Target sequence (carrier domain-containing protein from Colwelliaceae): MLIQQSIIQFIEEKTHCPLIDLTDNLLGTIKSFDFMMLMLELEQKFKLTLPFEQALTANLRQIDEFIFWVEQHHER

Starting antibody Fv: VH: EVKLQESGPSLVKPSQTLSLTCSVTGDSITSDLWSWIRQFPGNRLEYMGFVLYGGSTHYNPSLKSRISITRDTSKNQYYLDLNSVTTEDTAVYYCANGALEYWGQGTTVTVSS VL: DIELTQSPATLSVTPGNSVSISCRASQSLDDDDIYADFFWYQQKSHESPRLLIKYASELHSGIPSRFSGSGSGTDFTLSINSVETEDLAVYFCQQFSILSQTFGGGTKLEIK

Computed backbone of the complex, before any changes:
Amino acid sequence: MLIQQSIIQFIEEKTHCPLIDLTDNLLGTIKSFDFMMLMLELEQKFKLTLPFEQALTANLRQIDEFIFWVEQHHER
Amino acid sequence: EVKLQESGPSLVKPSQTLSLTCSVTGDSITSDLWSWIRQFPGNRLEYMGFVLYGGSTHYNPSLKSRISITRDTSKNQYYLDLNSVTTEDTAVYYCANGALEYWGQGTTVTVSS
Amino acid sequence: DIELTQSPATLSVTPGNSVSISCRASQSLDDDDIYADFFWYQQKSHESPRLLIKYASELHSGIPSRFSGSGSGTDFTLSINSVETEDLAVYFCQQFSILSQTFGGGTKLEIK
Repeated sequence: MLIQQSIIQFIEEKTHCPLIDLTDNLLGTIKSFDFMMLMLELEQKFKLTLPFEQALTANLRQIDEFIFWVEQHHER
Repeated sequence: EVKLQESGPSLVKPSQTLSLTCSVTGDSITSDLWSWIRQFPGNRLEYMGFVLYGGSTHYNPSLKSRISITRDTSKNQYYLDLNSVTTEDTAVYYCANGALEYWGQGTTVTVSS
Repeated sequence: DIELTQSPATLSVTPGNSVSISCRASQSLDDDDIYADFFWYQQKSHESPRLLIKYASELHSGIPSRFSGSGSGTDFTLSINSVETEDLAVYFCQQFSILSQTFGGGTKLEIK
């Protein structure tokens, strides 16, 4: 929940638009550099280690898929 | 003002490991992702890889078997190790932030017998 | 991997004239699986590269307005309006994606 809110807020700040459809393509919505900064911010805020190469291979095209993947790394 | 400075040996023998340090001042390395880039004789630039806050890395596939980028947040430094060097690894090595806005001055490393 | 081809390799210009430098990507940077960002750098002799243009067209802070960038997809252009003698340098394009980060081979700008 807090992770999802942080991801949505980051994307809305970068696009200056409300994020309505979480099935949108993540890298079609924000710049590739902003995706890297999103990874950095999530690691810092939630004290996570997010394996970058796993994110590349996990078929994380949609925003909701990315949210779910990040949540799987949060204190479980 | 963010400043980056490379340090390490200027001469390395073939088959050895090239080890470099980037010292960052004016900002915490936790606030960005941090890169190594090298420039060969003849001006060609090659992006080598980066490291994130949590220690996750991404490497140029051509180097993936030989490269390691690490960091020490308590020293505000990050590091390059390049194993099994050959004369083809002779280059100027730069450290830089993720957006490549801030570059070190570069350090020349020669690989020679 | 995405290759960037710059042209011309060398360009000679009289101060005050305008020039353009081309960079062509081997694949569209806007493809769904790529979405690569695009950048331009200037490197003067004995110096580190200097960021000029971000995201194909955004002028970096502190860079003179005579520099501009344009293009998308496979074709990108760096333009220098009214070249000055201090613009003597090698210019590099770069793409940045989550998959790879590559530079063009460089274009040397010579001042007549």

The site was a largely helical face of the target. Its hydrophobic middle included F33, F35, M36, M37 and F52, with the N25 to S32 stretch on one side and the polar E43 and Q44 on the other. Antibody residues are always marked heavy or light, and unmarked residues belong to the target. Numbering is sequential along each chain and follows no antibody scheme.

In the starting design, heavy CDR-H2 lay against M36, E43, Q44 and F52. Light CDR-L1 ran along L27, G28 and S32, and light CDR-L3 reached F35, M36 and L56. All structures and binding effects here were computed and would need experiments to confirm them. Each variant was compared with the working design, meaning the best design up to that point.

Heavy S56->F/T57->R reduced predicted binding and was set aside. Heavy S56 in CDR-H2 had hydrogen-bonded to the backbone of L50 and F52. Phenylalanine rested against F52 and E53 without those bonds, while heavy R57 found no stable partner. Heavy F50 and heavy H58 also came away from F52. The lost backbone bonds may have mattered, although the two edits were not separated.

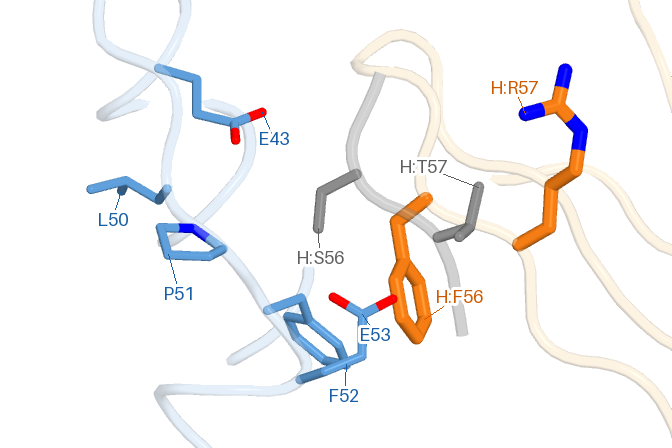
Heavy S56->F/T57->R near target L50, F52 and E53, with old side chains in gray, new ones in orange and target residues in blue. Throughout, dashed lines are the polar contacts of just the one model drawn; only those that persist from model to model count as bonds in the text.

With light I98->V, predicted binding was unchanged, and the working design kept isoleucine. This CDR-L3 residue sat against L27, F35, M36 and L56. Valine, one carbon smaller, reached the same residues as well as S32 and F52, which suggested that either branched side chain could fill the patch.

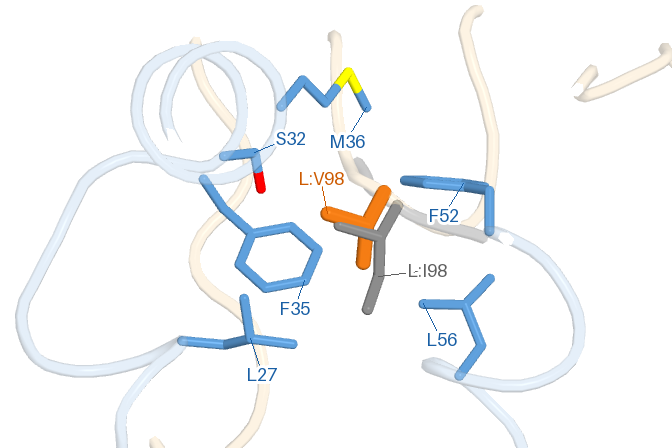
Light I98->V among target L27, S32, F35, M36, F52 and L56.

Heavy F50->L was predicted to be damaging and was dropped. The CDR-H2 phenylalanine had spanned M36 and F52, whereas leucine reached only M36. New contacts elsewhere, including a hydrogen bond from light Y55 to D34, did not compensate. The aromatic ring probably supplied the reach and flat surface needed to engage both hydrophobic residues.

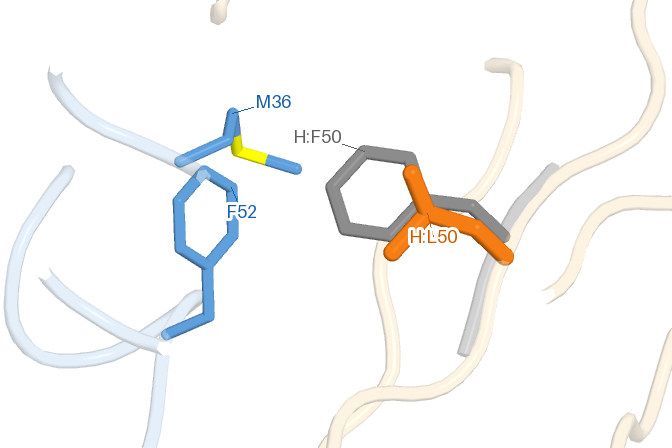
Heavy F50->L beside target M36 and F52.

The variant heavy G54->N/light F96->S was expected to reduce affinity and was not kept. Heavy G54 had bonded to E43 through its backbone, and asparagine also bonded to E43. In CDR-L3, however, light S96 gave up the ring's contact with M36 and only grazed S32. Less hydrophobic cover over M36 was a plausible cost, but replacing a flexible glycine could also have contributed.

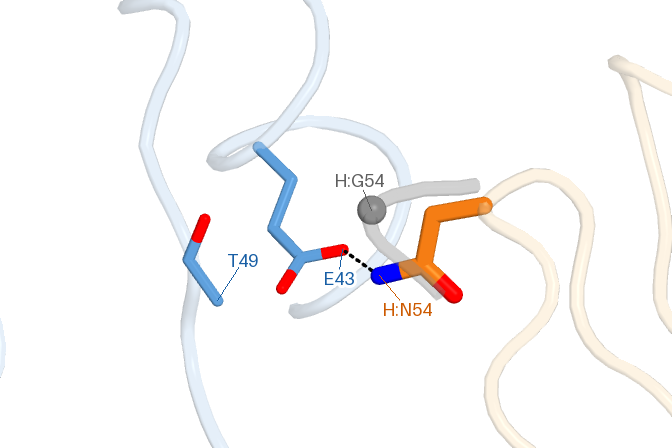
Heavy G54->N with target E43 and T49.

Heavy L33->F improved predicted binding and entered the working design. Leucine at this CDR-H1 position had contacted only M36, while phenylalanine lay across target F33, M36 and M37. A broad ring likely suited this cluster of aromatic and methionine side chains. Elsewhere, heavy L52 met M36, and light Y35 traded its packing against L27 and G28 for a main-chain hydrogen bond with L27.

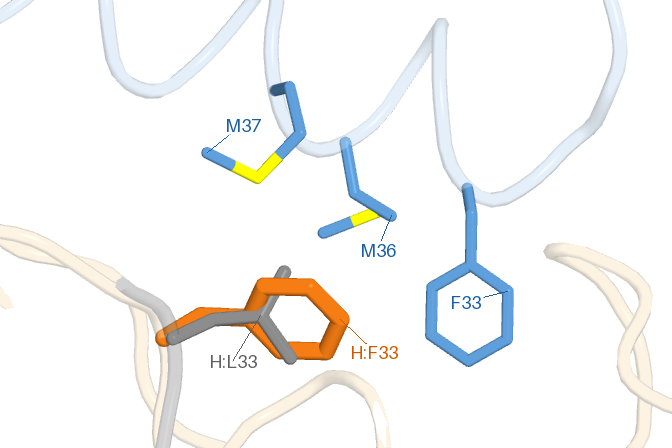
Heavy L33->F against target F33, M36 and M37.

Predicted binding was reduced by heavy F50->I/light I34->M, so neither edit was retained. Heavy I50 scarcely reached M36 or F52, and light M34 in CDR-L1 lost the isoleucine's contact with L27. Light Y35 also lost its backbone-to-backbone bonds with L27 and S32. Either edit could have been responsible, though the heavy-chain loss resembled that seen with leucine.

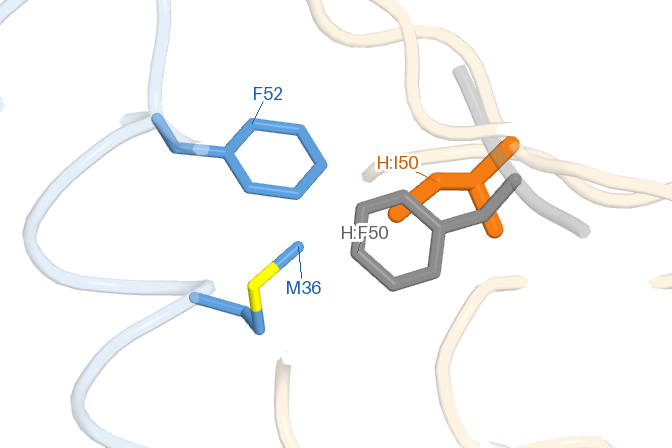
Heavy F50->I beside target M36 and F52.

Light I98->V, now made in the design carrying heavy F33, was predicted to be advantageous and was carried forward. Valine kept the contacts with S32, F35, F52 and L56, let go of L27, and gained a hydrogen bond from its backbone to S32. The smaller side chain may have let the loop settle closer. Since the same edit had been neutral earlier, its value appeared to depend on the surrounding interface.

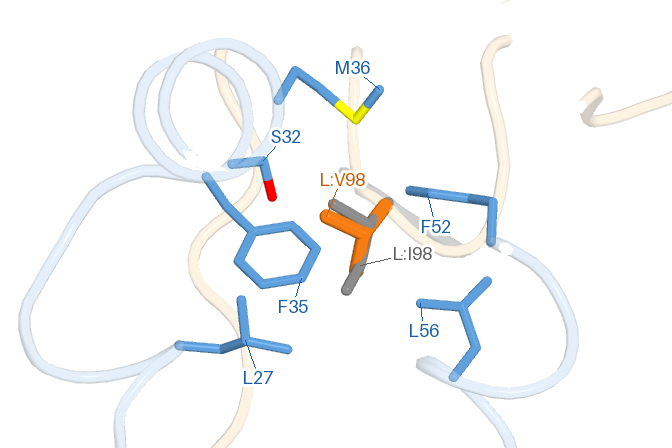
Light I98->V with target L27, S32, F35, F52 and L56.

Heavy L52->Y was expected to reduce affinity, and leucine stayed. From CDR-H2, leucine had touched M36, M39, E43 and F52. Tyrosine kept both methionines, added L40 and bonded to the M36 backbone, but it left E43 and F52. The new hydrogen bond apparently did not make up for the fit of the smaller side chain.

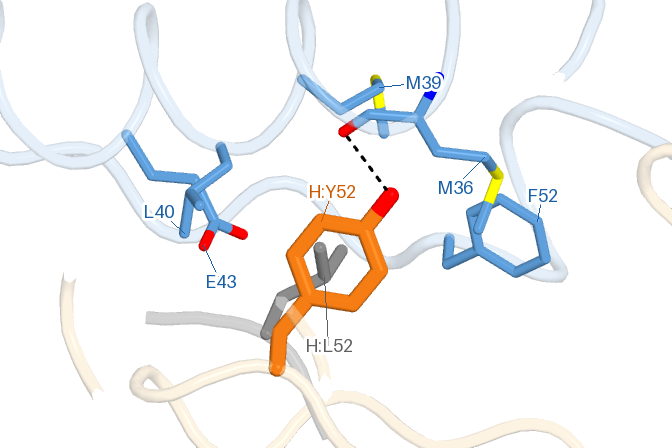
Heavy L52->Y among target M36, M39, L40, E43 and F52.

Heavy A99->L/light F96->N reduced predicted binding and was discarded. In CDR-H3, leucine contacted target F33 as alanine had, gaining no new partner for its extra bulk. Light N96 made only faint contact with S32 and M36, where the ring had packed. As with serine there, a polar residue probably covered M36 poorly, but again the edit was not tested alone.

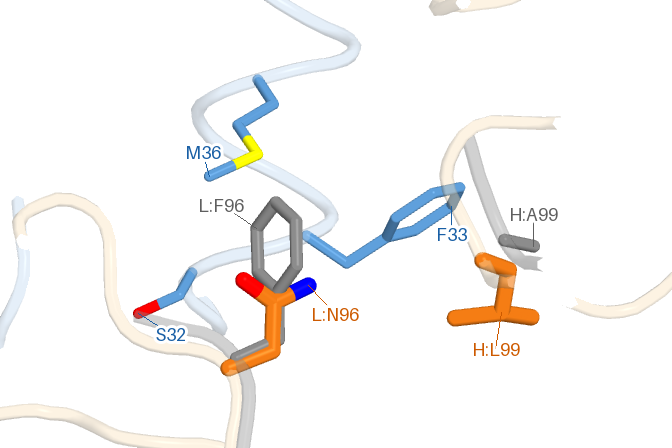
Heavy A99->L/light F96->N near target S32, F33 and M36.

Light D33->S was predicted to be tolerated, but brought no gain and was not adopted. In the working design, this CDR-L1 aspartate only brushed N25, L27, G28 and R61, and serine kept just a glancing contact with R61. So loosely engaged a position seemed to have little to lose.

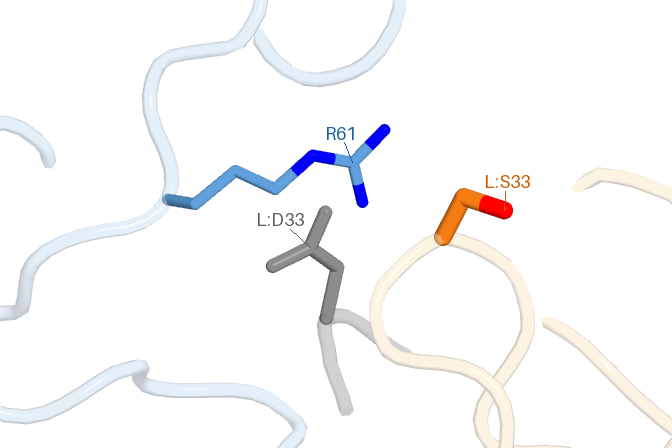
Light D33->S near target R61, with the old binder laid onto the new pose.

Heavy H58->G/light D33->G left predicted binding unchanged, and the working design stood. Glycine removed the CDR-H2 histidine's hydrogen bond to E53 and most of its contact with F52. Meanwhile, the backbone of light G33 formed bonds with N25 and G28. A loss on one chain may have offset a gain on the other, or both may have been minor.

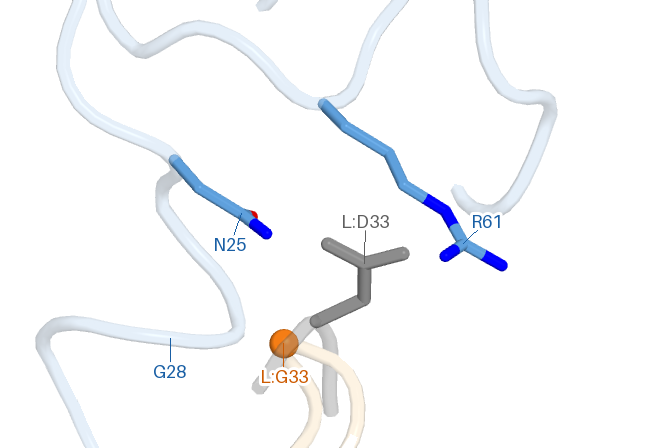
Light D33->G with target N25, G28 and R61.

Heavy F33->T/L52->N was predicted to be severely damaging and was rejected. Between them, the original residues had covered target F33, M36, M37, M39, E43 and F52. The variant could not be placed reliably on the target, so its contacts were unknown. Putting two small polar residues over the hydrophobic middle of the site probably removed much of what held the complex together.

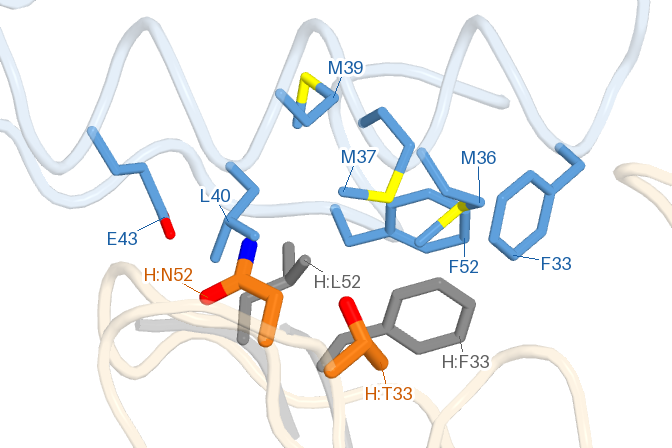
Heavy F33->T/L52->N laid onto the earlier design's pose, with target F33, M36, M37, M39 and F52.

Predicted binding was unchanged with heavy S56->R, which was not taken forward. Arginine kept the bond to the L50 backbone, lost the one to F52, lay along L50, P51 and F52, and formed a salt bridge with E43. However, heavy G54 lost its own bond to E43, and light F96 left M36. The position evidently had room for a large residue, and the gains and losses seemed to cancel.

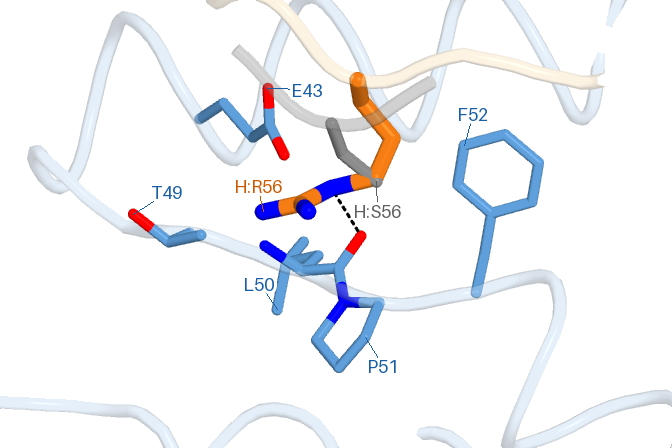
Heavy S56->R alongside target E43, L50, P51 and F52.

Heavy G54->D was expected to reduce affinity sharply, so glycine remained. Its backbone had bonded to E43 and T49. Aspartate bonded to the F52 backbone instead, in a shifted pose that moved heavy Y53 from Q44 toward M39 and F52 and parted heavy F50 from F52. Repulsion from E43 was a likely factor. Together with the asparagine variant, this also hinted that the loop accepted a side chain poorly here.

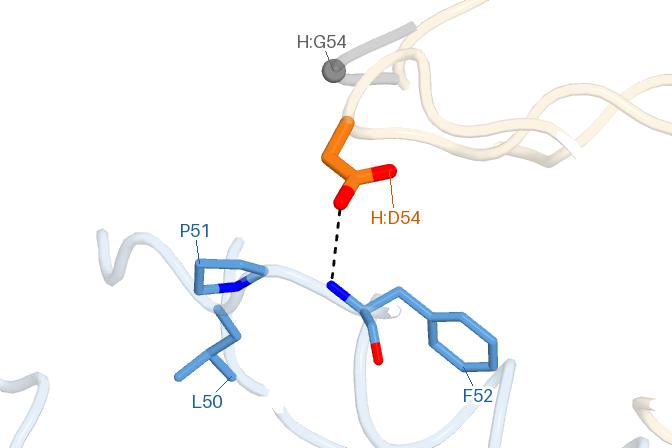
Heavy G54->D near target L50, P51 and F52, with the old binder laid onto the new pose.

Light Y35->M/A36->G was expected to enhance affinity, and both edits joined the working design. Methionine preserved the CDR-L1 backbone bonds to L27 and S32. Where tyrosine had rested on K31 alone, it ran along G28, T29, I30 and K31. Light G36, like the alanine, hardly met the target. A flexible side chain may have followed this stretch better, or glycine may have eased the loop's shape, and the pair could not be separated.

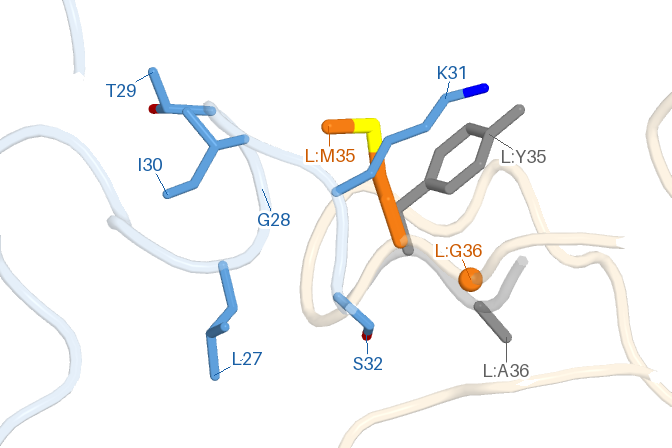
Light Y35->M/A36->G along target L27, G28, T29, I30, K31 and S32.

With heavy F50->R, predicted binding was reduced, and phenylalanine was retained. Arginine stayed on M36 but lost F52, and heavy S56 lost its bond to the F52 backbone. A salt bridge from light D33 to R61 also disappeared. Like leucine and isoleucine, arginine failed to span M36 and F52, and its charge was probably ill suited to that hydrophobic surface.

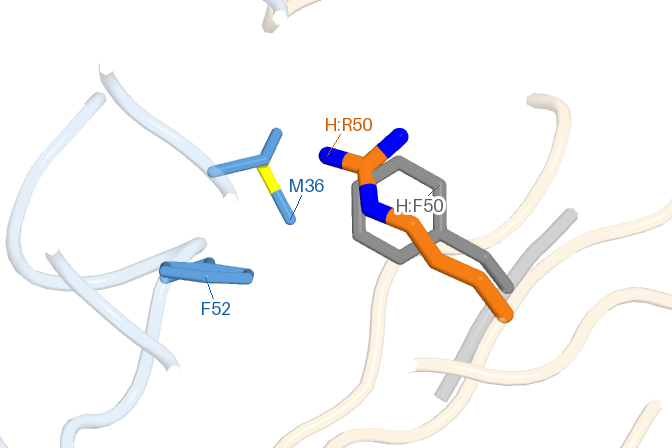
Heavy F50->R beside target M36 and F52.

Heavy F33->W/light M35->I was predicted to be tolerated, without displacing the working design. Tryptophan held target F33 and M36 but not M37. Isoleucine kept the backbone bonds and the methionine's contacts apart from I30. New packing of light F39 against target F33, and of light Y55 against K31, may have balanced these losses.

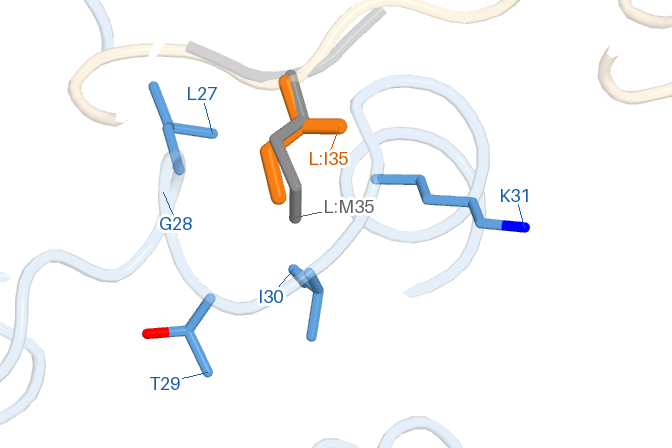
Light M35->I along target L27, G28, T29, I30 and K31.

The best design overall carried heavy L33->F and light Y35->M/A36->G/I98->V. Its predicted binding was greatly improved over the start, and its interface was modelled with moderate confidence.

Final sequence: VH: EVKLQESGPSLVKPSQTLSLTCSVTGDSITSDFWSWIRQFPGNRLEYMGFVLYGGSTHYNPSLKSRISITRDTSKNQYYLDLNSVTTEDTAVYYCANGALEYWGQGTTVTVSS VL: DIELTQSPATLSVTPGNSVSISCRASQSLDDDDIMGDFFWYQQKSHESPRLLIKYASELHSGIPSRFSGSGSGTDFTLSINSVETEDLAVYFCQQFSVLSQTFGGGTKLEIK

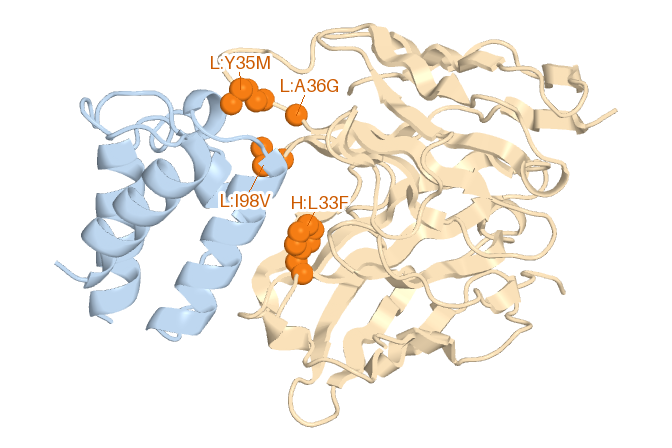
The whole final complex, with the target in pale blue, the binder in pale orange and side chains that differ from the start as orange spheres.

Taken together, the predictions favored hydrophobic cover over target F33, M36 and F52. That meant an aromatic ring at heavy 33, phenylalanine at heavy 50 to span M36 and F52, and leucine at heavy 52. Phenylalanine also appeared preferable at light 96, although that evidence came only from paired edits. Light 98 suited a small branched residue, with valine ahead once heavy F33 was present.

Around this core, the predictions favored hydrogen bonds involving the backbone. Glycine at heavy 54 bonded to E43, serine or arginine at heavy 56 reached the target's main chain, and light 35 paired with L27 and S32, doing best with methionine or isoleucine beside light G36. Light 33 was permissive, and heavy 58 possibly so. The changes to avoid, by these predictions, were polar or charged residues over the hydrophobic middle, loss of the ring at heavy 50, tyrosine at heavy 52, and a side chain at heavy 54, especially an acidic one next to E43.